Designing a minibinder against a DUF5615 protein

A tyrosine, with its broad ring and polar hydroxyl, sits on a helix of our target, a DUF5615 domain-containing protein from the Patescibacteria group. The site around it mixes aliphatic side chains with arginines and lysines.

The target sequence: MKKSNSSRNPKNPASLLSDECVPEIVNKFLENNNITVYRPAGLELTSQPDEIVFEKANQLKLPIITLDIRFVGQIYREKSYINGLILLRYKGKVTNNLLLSIKKFLEETALDQIQNCIVVIDEVKYRISKKNF

The starting binder, a helical design of 73 residues: QLSKYNLETLADVIAEMFQLTDKVYPKLDVDNPKDRAVYDQLSDFMDELQDTDDLEKMKRIFKETVEYIESIQ

Predicted complex (target, then binder):
């Protein structure tokens, strides 16, 4: 029987940086699930190189959610970005199945537990790939 | 031939792998057992790629993924 609400540390609210191309319906869905979503414009990251985006996310200890597979390559190639990367892959528009896959991920995994991970979420399931540092 | 791919670094191979598999996923009907088997096989290739840091081995895994995808088209 669980009596503690400490599965997420209340002093460190679950937060992430949303890439420019992430649809607002996803951002709102995340917010409805108690995730604080930082948007690039609010952090002066619009049109900045991936390296600068990674540096800012690292300073703020934020996972990044994105549609851009180039972030995956950057994580492996250049930087010890350690807060986590969530790659959404879906066909066409955001569907209930994608949102259900995202919700299943959020219910099963805390955002402060995806450090050094690349999470791939599509309409079928989510998958977490751990980076070794 | 792999000459059209940028496979110079581990990160490049990983990036090419994700791009390659993203071109396959939209064609799969996941309620179809044969398509789901393809989905699972691509996941297995990605896991193999994740489990090694040998550039030549990663290139071979990428090559096998390309050949697999070509064989099912």

Every structure and outcome here comes from calculation, with nothing measured in the laboratory. Each step is compared with the baseline, the best design up to that point.

What happens if we change Asp12 to Glu in the binder's first helix?

Result: the substitution is computed to be neutral and is not kept. Asp12 has no stable partner on the target, and the variant cannot be placed reliably, so the contacts tell us little.

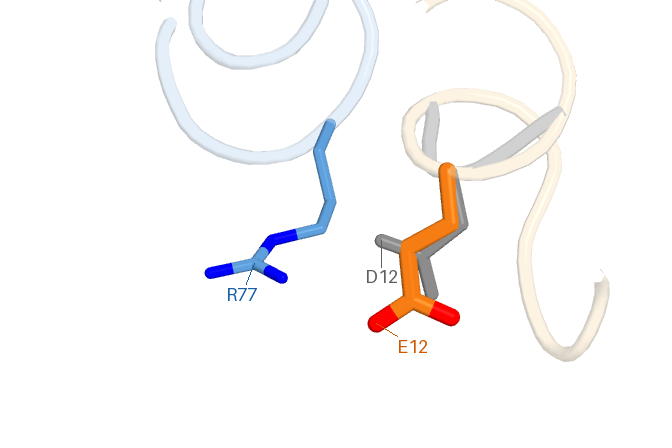
Asp12 to Glu, overlaid on the earlier pose near target Arg77, with the old side chain gray, the new one orange and the target's residues blue. Here and below, any dashes link polar atoms that lie close in one sampled model; the discussion ignores those that don't recur across predictions.

How about Ala11 to Tyr, Ile14 to Leu and Asp22 to Tyr, all in that helix?

Result: the calculation disfavors the set. In the baseline, Ala11 rests on target Gly73, Ile14 meets target Val72 and Tyr76, and Asp22 forms a salt bridge with target Arg89. Crowding or the lost charge could be responsible, but the variant's pose is uncertain.

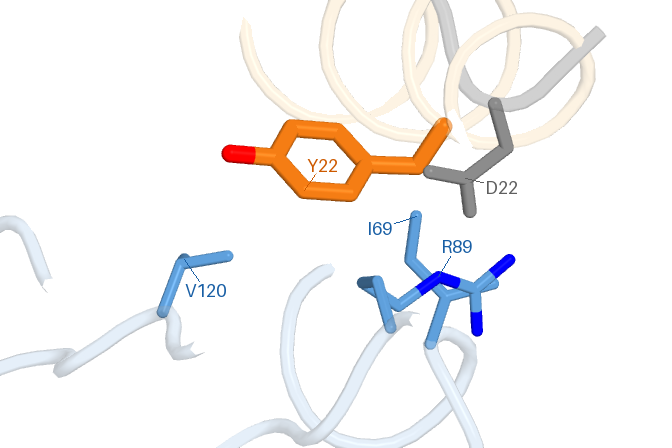
Asp22 to Tyr, with target Ile69, Arg89 and Val120.

In the second helix, what does Tyr39 to His do?

Result: the calculation has no preference, so Tyr39 stays. Its ring lies against target Val124 and Lys125. Histidine might do similar work, though its placement is unresolved.

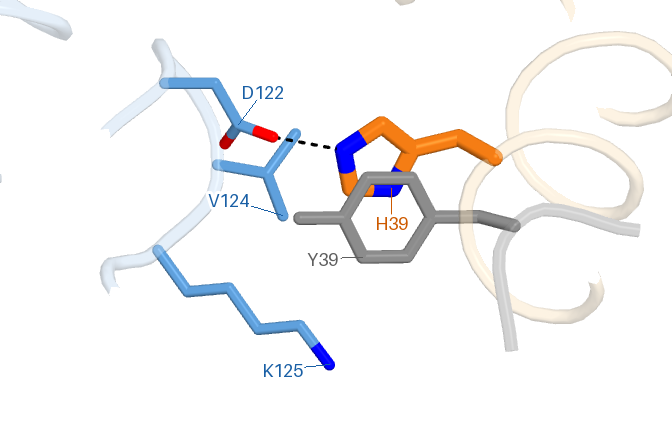
Tyr39 to His, with target Asp122, Val124 and Lys125.

What if we lengthen Ala11 to Gln?

Result: this is computed to make little difference, and the baseline stands. Alanine sits against target Gly73, while no dependable pose shows where the longer amide would go.

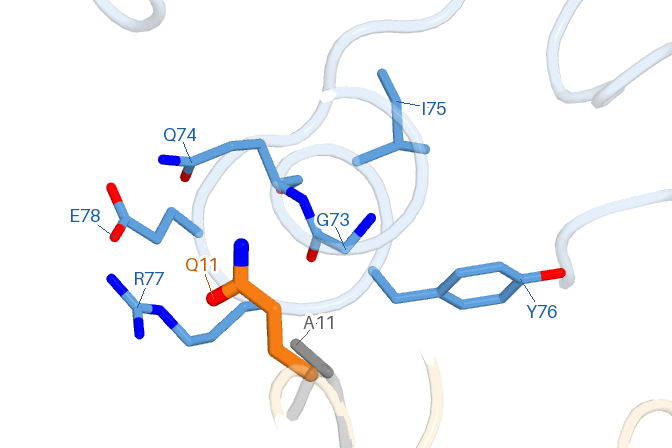
Ala11 to Gln, overlaid on the earlier pose beside target Gly73 through Glu78.

What follows from Ile14 to Lys with Glu16 to Asp, both in the first helix?

Result: the pair is strongly favored by the calculation and becomes the baseline. Lys14 keeps isoleucine's contact with target Tyr76 but leaves target Val72, and neither acid at position 16 has a steady partner. The binder shifts, bringing Ala15 and Phe18 onto target Tyr76 and taking Gln50 off it, while Phe18 trades target Leu87 for Ile118. This reseating may explain the gain, which belongs to the substitutions jointly.

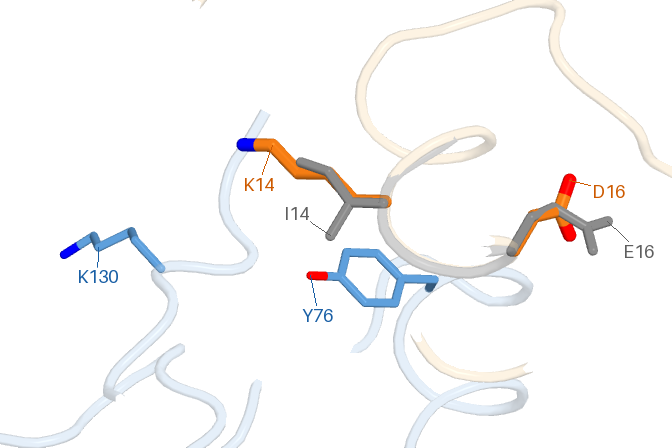
Ile14 to Lys and Glu16 to Asp, with the old binder overlaid on the new pose near target Tyr76 and Lys130.

Between those positions, how does Ala15 to Thr fare?

Result: it is computed to be unfavorable. Alanine's methyl fits against target Tyr76, whereas threonine only grazes that ring and target Gly73. A branched side chain probably sits poorly in this close approach.

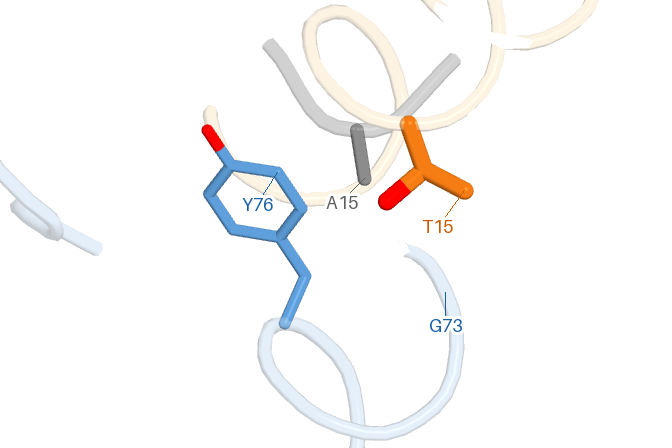
Ala15 to Thr, with target Gly73 and Tyr76.

And Ala11 to Asn, a helical turn away?

Result: the calculation favors it, and we carry it forward. Like alanine in this pose, Asn11 leans on target Tyr76, but it adds hydrogen bonds to the target backbone at Tyr76 and Asn132. Its short amide seems to have suitable reach; glutamine, which brought no gain, is longer and was tried before the binder shifted.

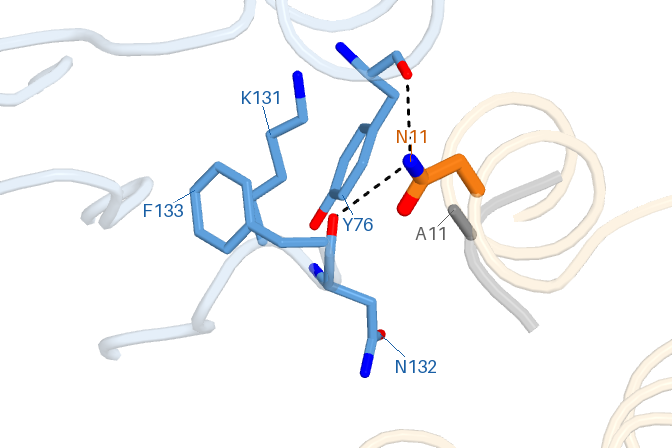
Ala11 to Asn, with target Tyr76, Lys131, Asn132 and Phe133.

Next door, what comes of Leu10 to Gln?

Result: the computed effect is neutral, and leucine remains. Leu10 touches target Asn132 and glutamine finds no lasting partner, suggesting that this contact contributes little.

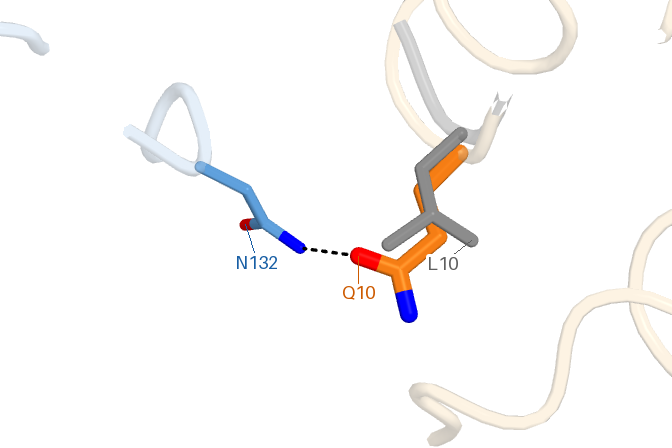
Leu10 to Gln, with target Asn132.

What should we expect from Asn11 to Leu, Ala15 to Ile and Asp16 to Gln together?

Result: they are computed to be strongly unfavorable. Leucine cannot make Asn11's side-chain hydrogen bonds, isoleucine adds bulk where Ala15 meets target Tyr76, and glutamine lacks the charge for the salt bridge that Asp16 now makes with target Arg77. Any of these could matter, and there is no trustworthy pose to separate them.

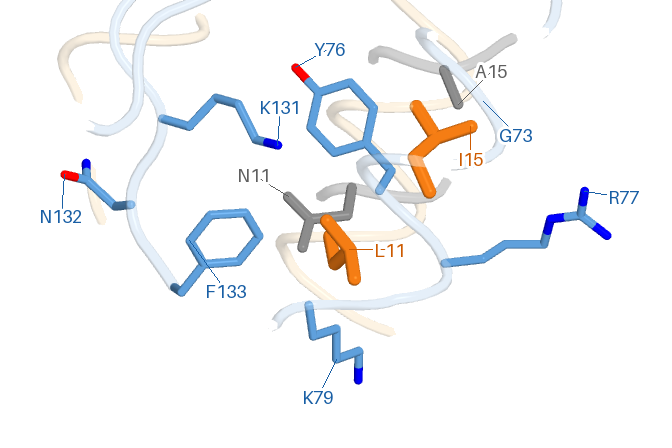
Asn11 to Leu and Ala15 to Ile, with target residues including Gly73, Tyr76, Arg77 and Asn132.

What about Phe18 to His and Asp22 to His in the first helix, with Gln50 to Glu in the second?

Result: the combination is computed to be favorable and becomes the baseline. Phe18 covers target Ile69, Val72, Tyr76, Ile118 and Val120; of these, His18 keeps Val72 and Tyr76 and adds a hydrogen bond to the tyrosine. His22 retains aspartate's contact with target Ile69 and also reaches target Arg89. Glu50 gives up a hydrogen bond to the backbone of target Ile128 but keeps one to target Ser129 and settles against it. Polar rings may suit this partly polar surface, though no substitution is tested alone.

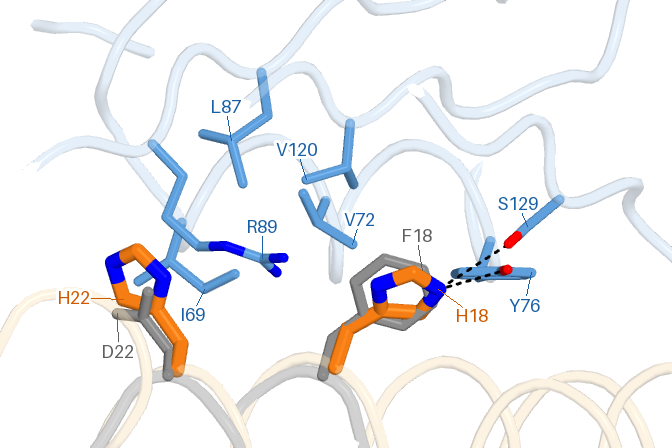
Phe18 to His and Asp22 to His, with target residues including Ile69, Val72, Tyr76 and Arg89.

How does the first helix respond to Lys14 to Leu, His18 to Ser and Tyr25 to Ser?

Result: the calculation strongly disfavors them. The binder adopts a different pose. Leu14 lies on target Ile69 and Val72, replacing lysine's contact with target Tyr76 and its hydrogen bonds to target Lys130 and Asn132. Ser18 abandons target Val72 and Tyr76 to hydrogen-bond with target Lys91, which Ser25 merely brushes, and Tyr25's contact with target Arg89 is gone. Losing the rings plausibly helps unseat the helix.

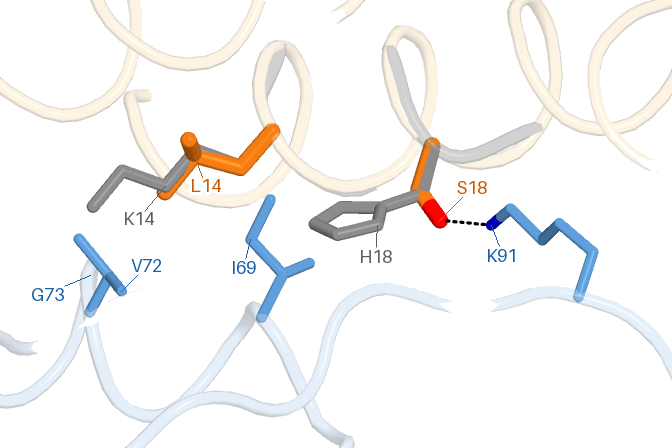
Lys14 to Leu and His18 to Ser, with the old binder overlaid on the new pose near target Ile69, Val72, Gly73 and Lys91.

What does Asn11 to His do by itself?

Result: it is computed to be highly unfavorable. Asn11 nestles against target Tyr76 and Asn132, hydrogen-bonding to the latter's backbone. Histidine is also polar, but its ring may not fit there; the variant's position is too uncertain to confirm this.

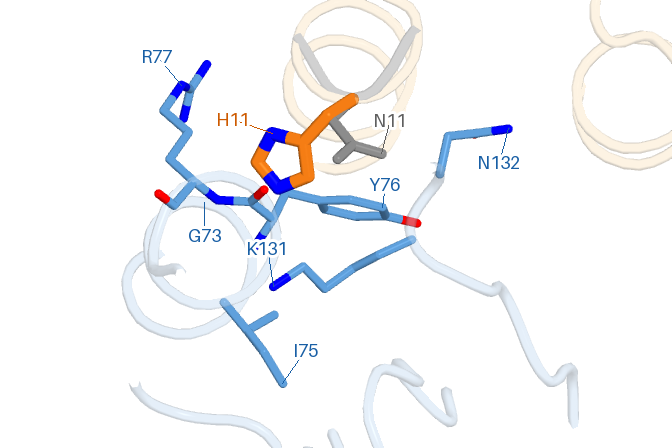
Asn11 to His, overlaid on the earlier pose near target Tyr76, Arg77, Lys131 and Asn132.

Turning to the second helix, how do Arg36 to Lys and Tyr39 to Ile fare?

Result: the pair is heavily disfavored by the calculation. Lys36 touches target Val124 just as arginine does. Ile39, however, only skims that valine, losing tyrosine's hydrogen bond to target Asp122 and its packing against that residue and target Lys125. This seems the likelier cause, and new contacts elsewhere, including a salt bridge from Asp47 to target Lys125, do not compensate.

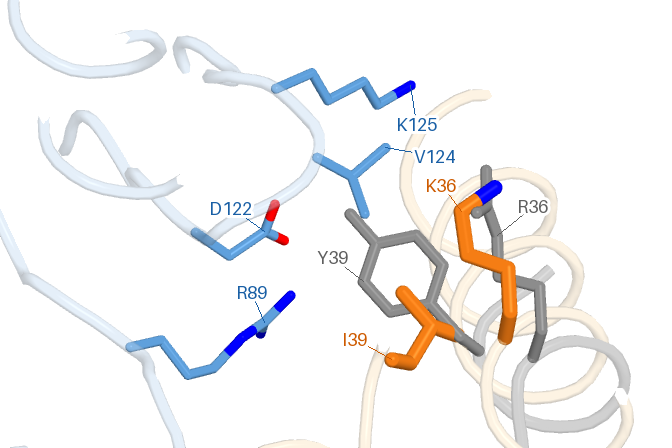
Tyr39 to Ile and Arg36 to Lys, with target Arg89, Asp122, Val124 and Lys125.

What if Leu10 to Gln comes with Lys14 to Ile?

Result: the calculation is indifferent, and the baseline is unchanged. Ile14 stays on target Tyr76 without lysine's hydrogen bonds, and Gln10 and Asn11 lose touch with target Asn132. Gains elsewhere, such as a salt bridge from Glu50 to target Arg127, may offset this. Lysine therefore looks replaceable in this setting.

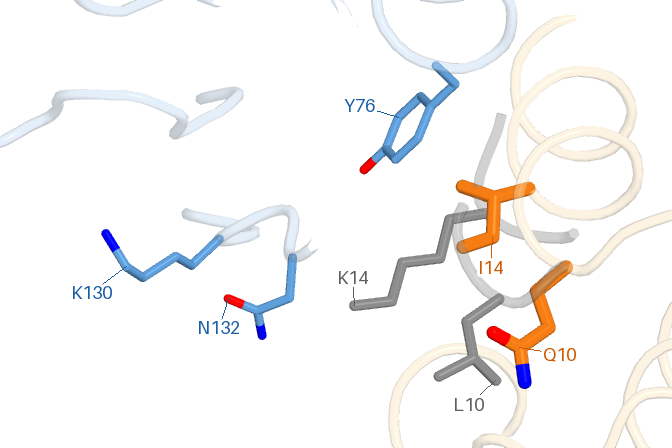
Lys14 to Ile and Leu10 to Gln, with target Tyr76, Lys130 and Asn132.

Where do Leu10 to Ile, Asp12 to Gly and His18 to Phe take us?

Result: this set is computed to be unfavorable. Ile10 scarcely reaches target Asn132, and Gly12 loses the salt bridge that Asp12 now forms with target Arg77. Phe18 adds contact with target Val120 but lacks the hydrogen bond to target Tyr76. The polar losses may outweigh the added packing.

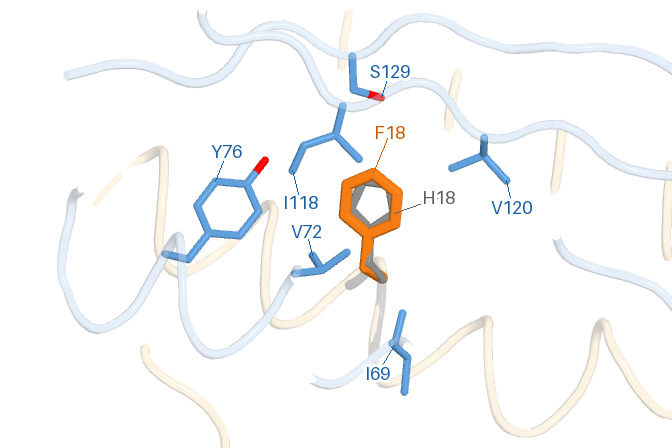
His18 to Phe, with target residues including Val72, Tyr76 and Val120.

And Asp12 to Phe, Asp16 to Gly and Pro26 to Gly, along the first helix?

Result: the calculation disfavors the change. Both aspartates lose their salt bridges to target Arg77, a plausible cause. Pro26 has only glancing contacts, as does glycine, but the backbone of neighboring Lys27 loses its hydrogen bond to target Lys91. Binder Lys4 also comes near the like charge of target Lys79.

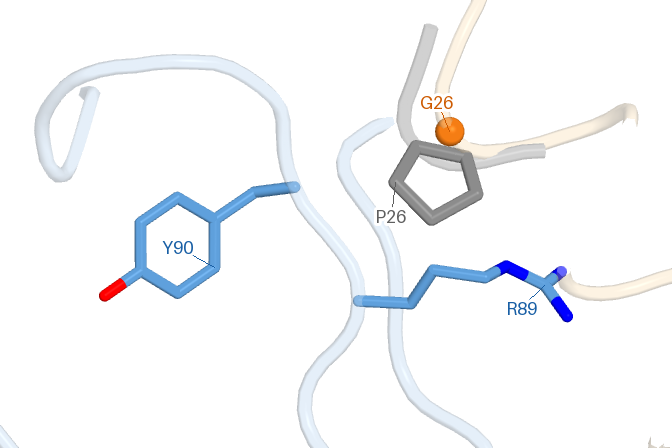
Pro26 to Gly, with target Arg89 and Tyr90.

What is the effect of Asp12 to Lys alone?

Result: it is computed to be very unfavorable. The acid paired with target Arg77 becomes a positive group, so repulsion is a reasonable inference, although no reliable pose emerges. That would fit the neutral outcome with glutamate and the smaller setbacks in sets containing glycine or phenylalanine here.

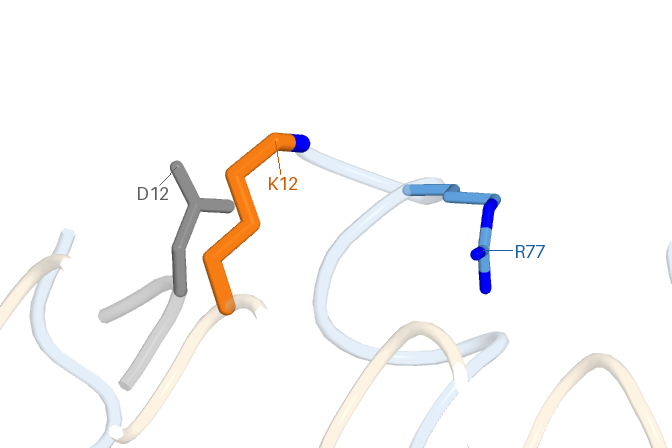
Asp12 to Lys, with target Arg77.

The best design overall carries Ala11 to Asn, Ile14 to Lys, Glu16 to Asp, Phe18 to His, Asp22 to His and Gln50 to Glu. The calculation strongly favors it over the start and predicts its interface with confidence.

Its sequence: QLSKYNLETLNDVKADMHQLTHKVYPKLDVDNPKDRAVYDQLSDFMDELEDTDDLEKMKRIFKETVEYIESIQ

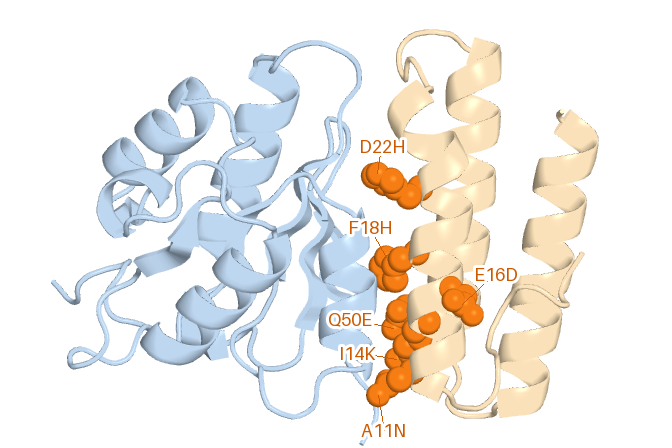
The whole final complex, with the target pale blue, the binder pale orange and side chains that differ from the start as orange spheres.

What, then, does this target want? The predictions favor a first helix that surrounds target Tyr76 with a short amide at binder position 11, a small alanine at 15 and a hydrogen-bonding ring at 18, while lysine or isoleucine can serve at 14. They favor acids at 12 and 16 facing target Arg77, and rings at 22 and 25 against target Arg89. On the second helix, the preferred design lays Tyr39 across the target loop from Asp122 to Lys125, pairs Asp47 with target Arg127 and sets Glu50 on target Ser129.

Single substitutions argue against histidine at 11, a positive charge at 12 and a branched side chain at 15. With less certainty, because the substitutions come in groups, the predictions also discourage removing the acid at 16 or the rings at 18, 25 and 39.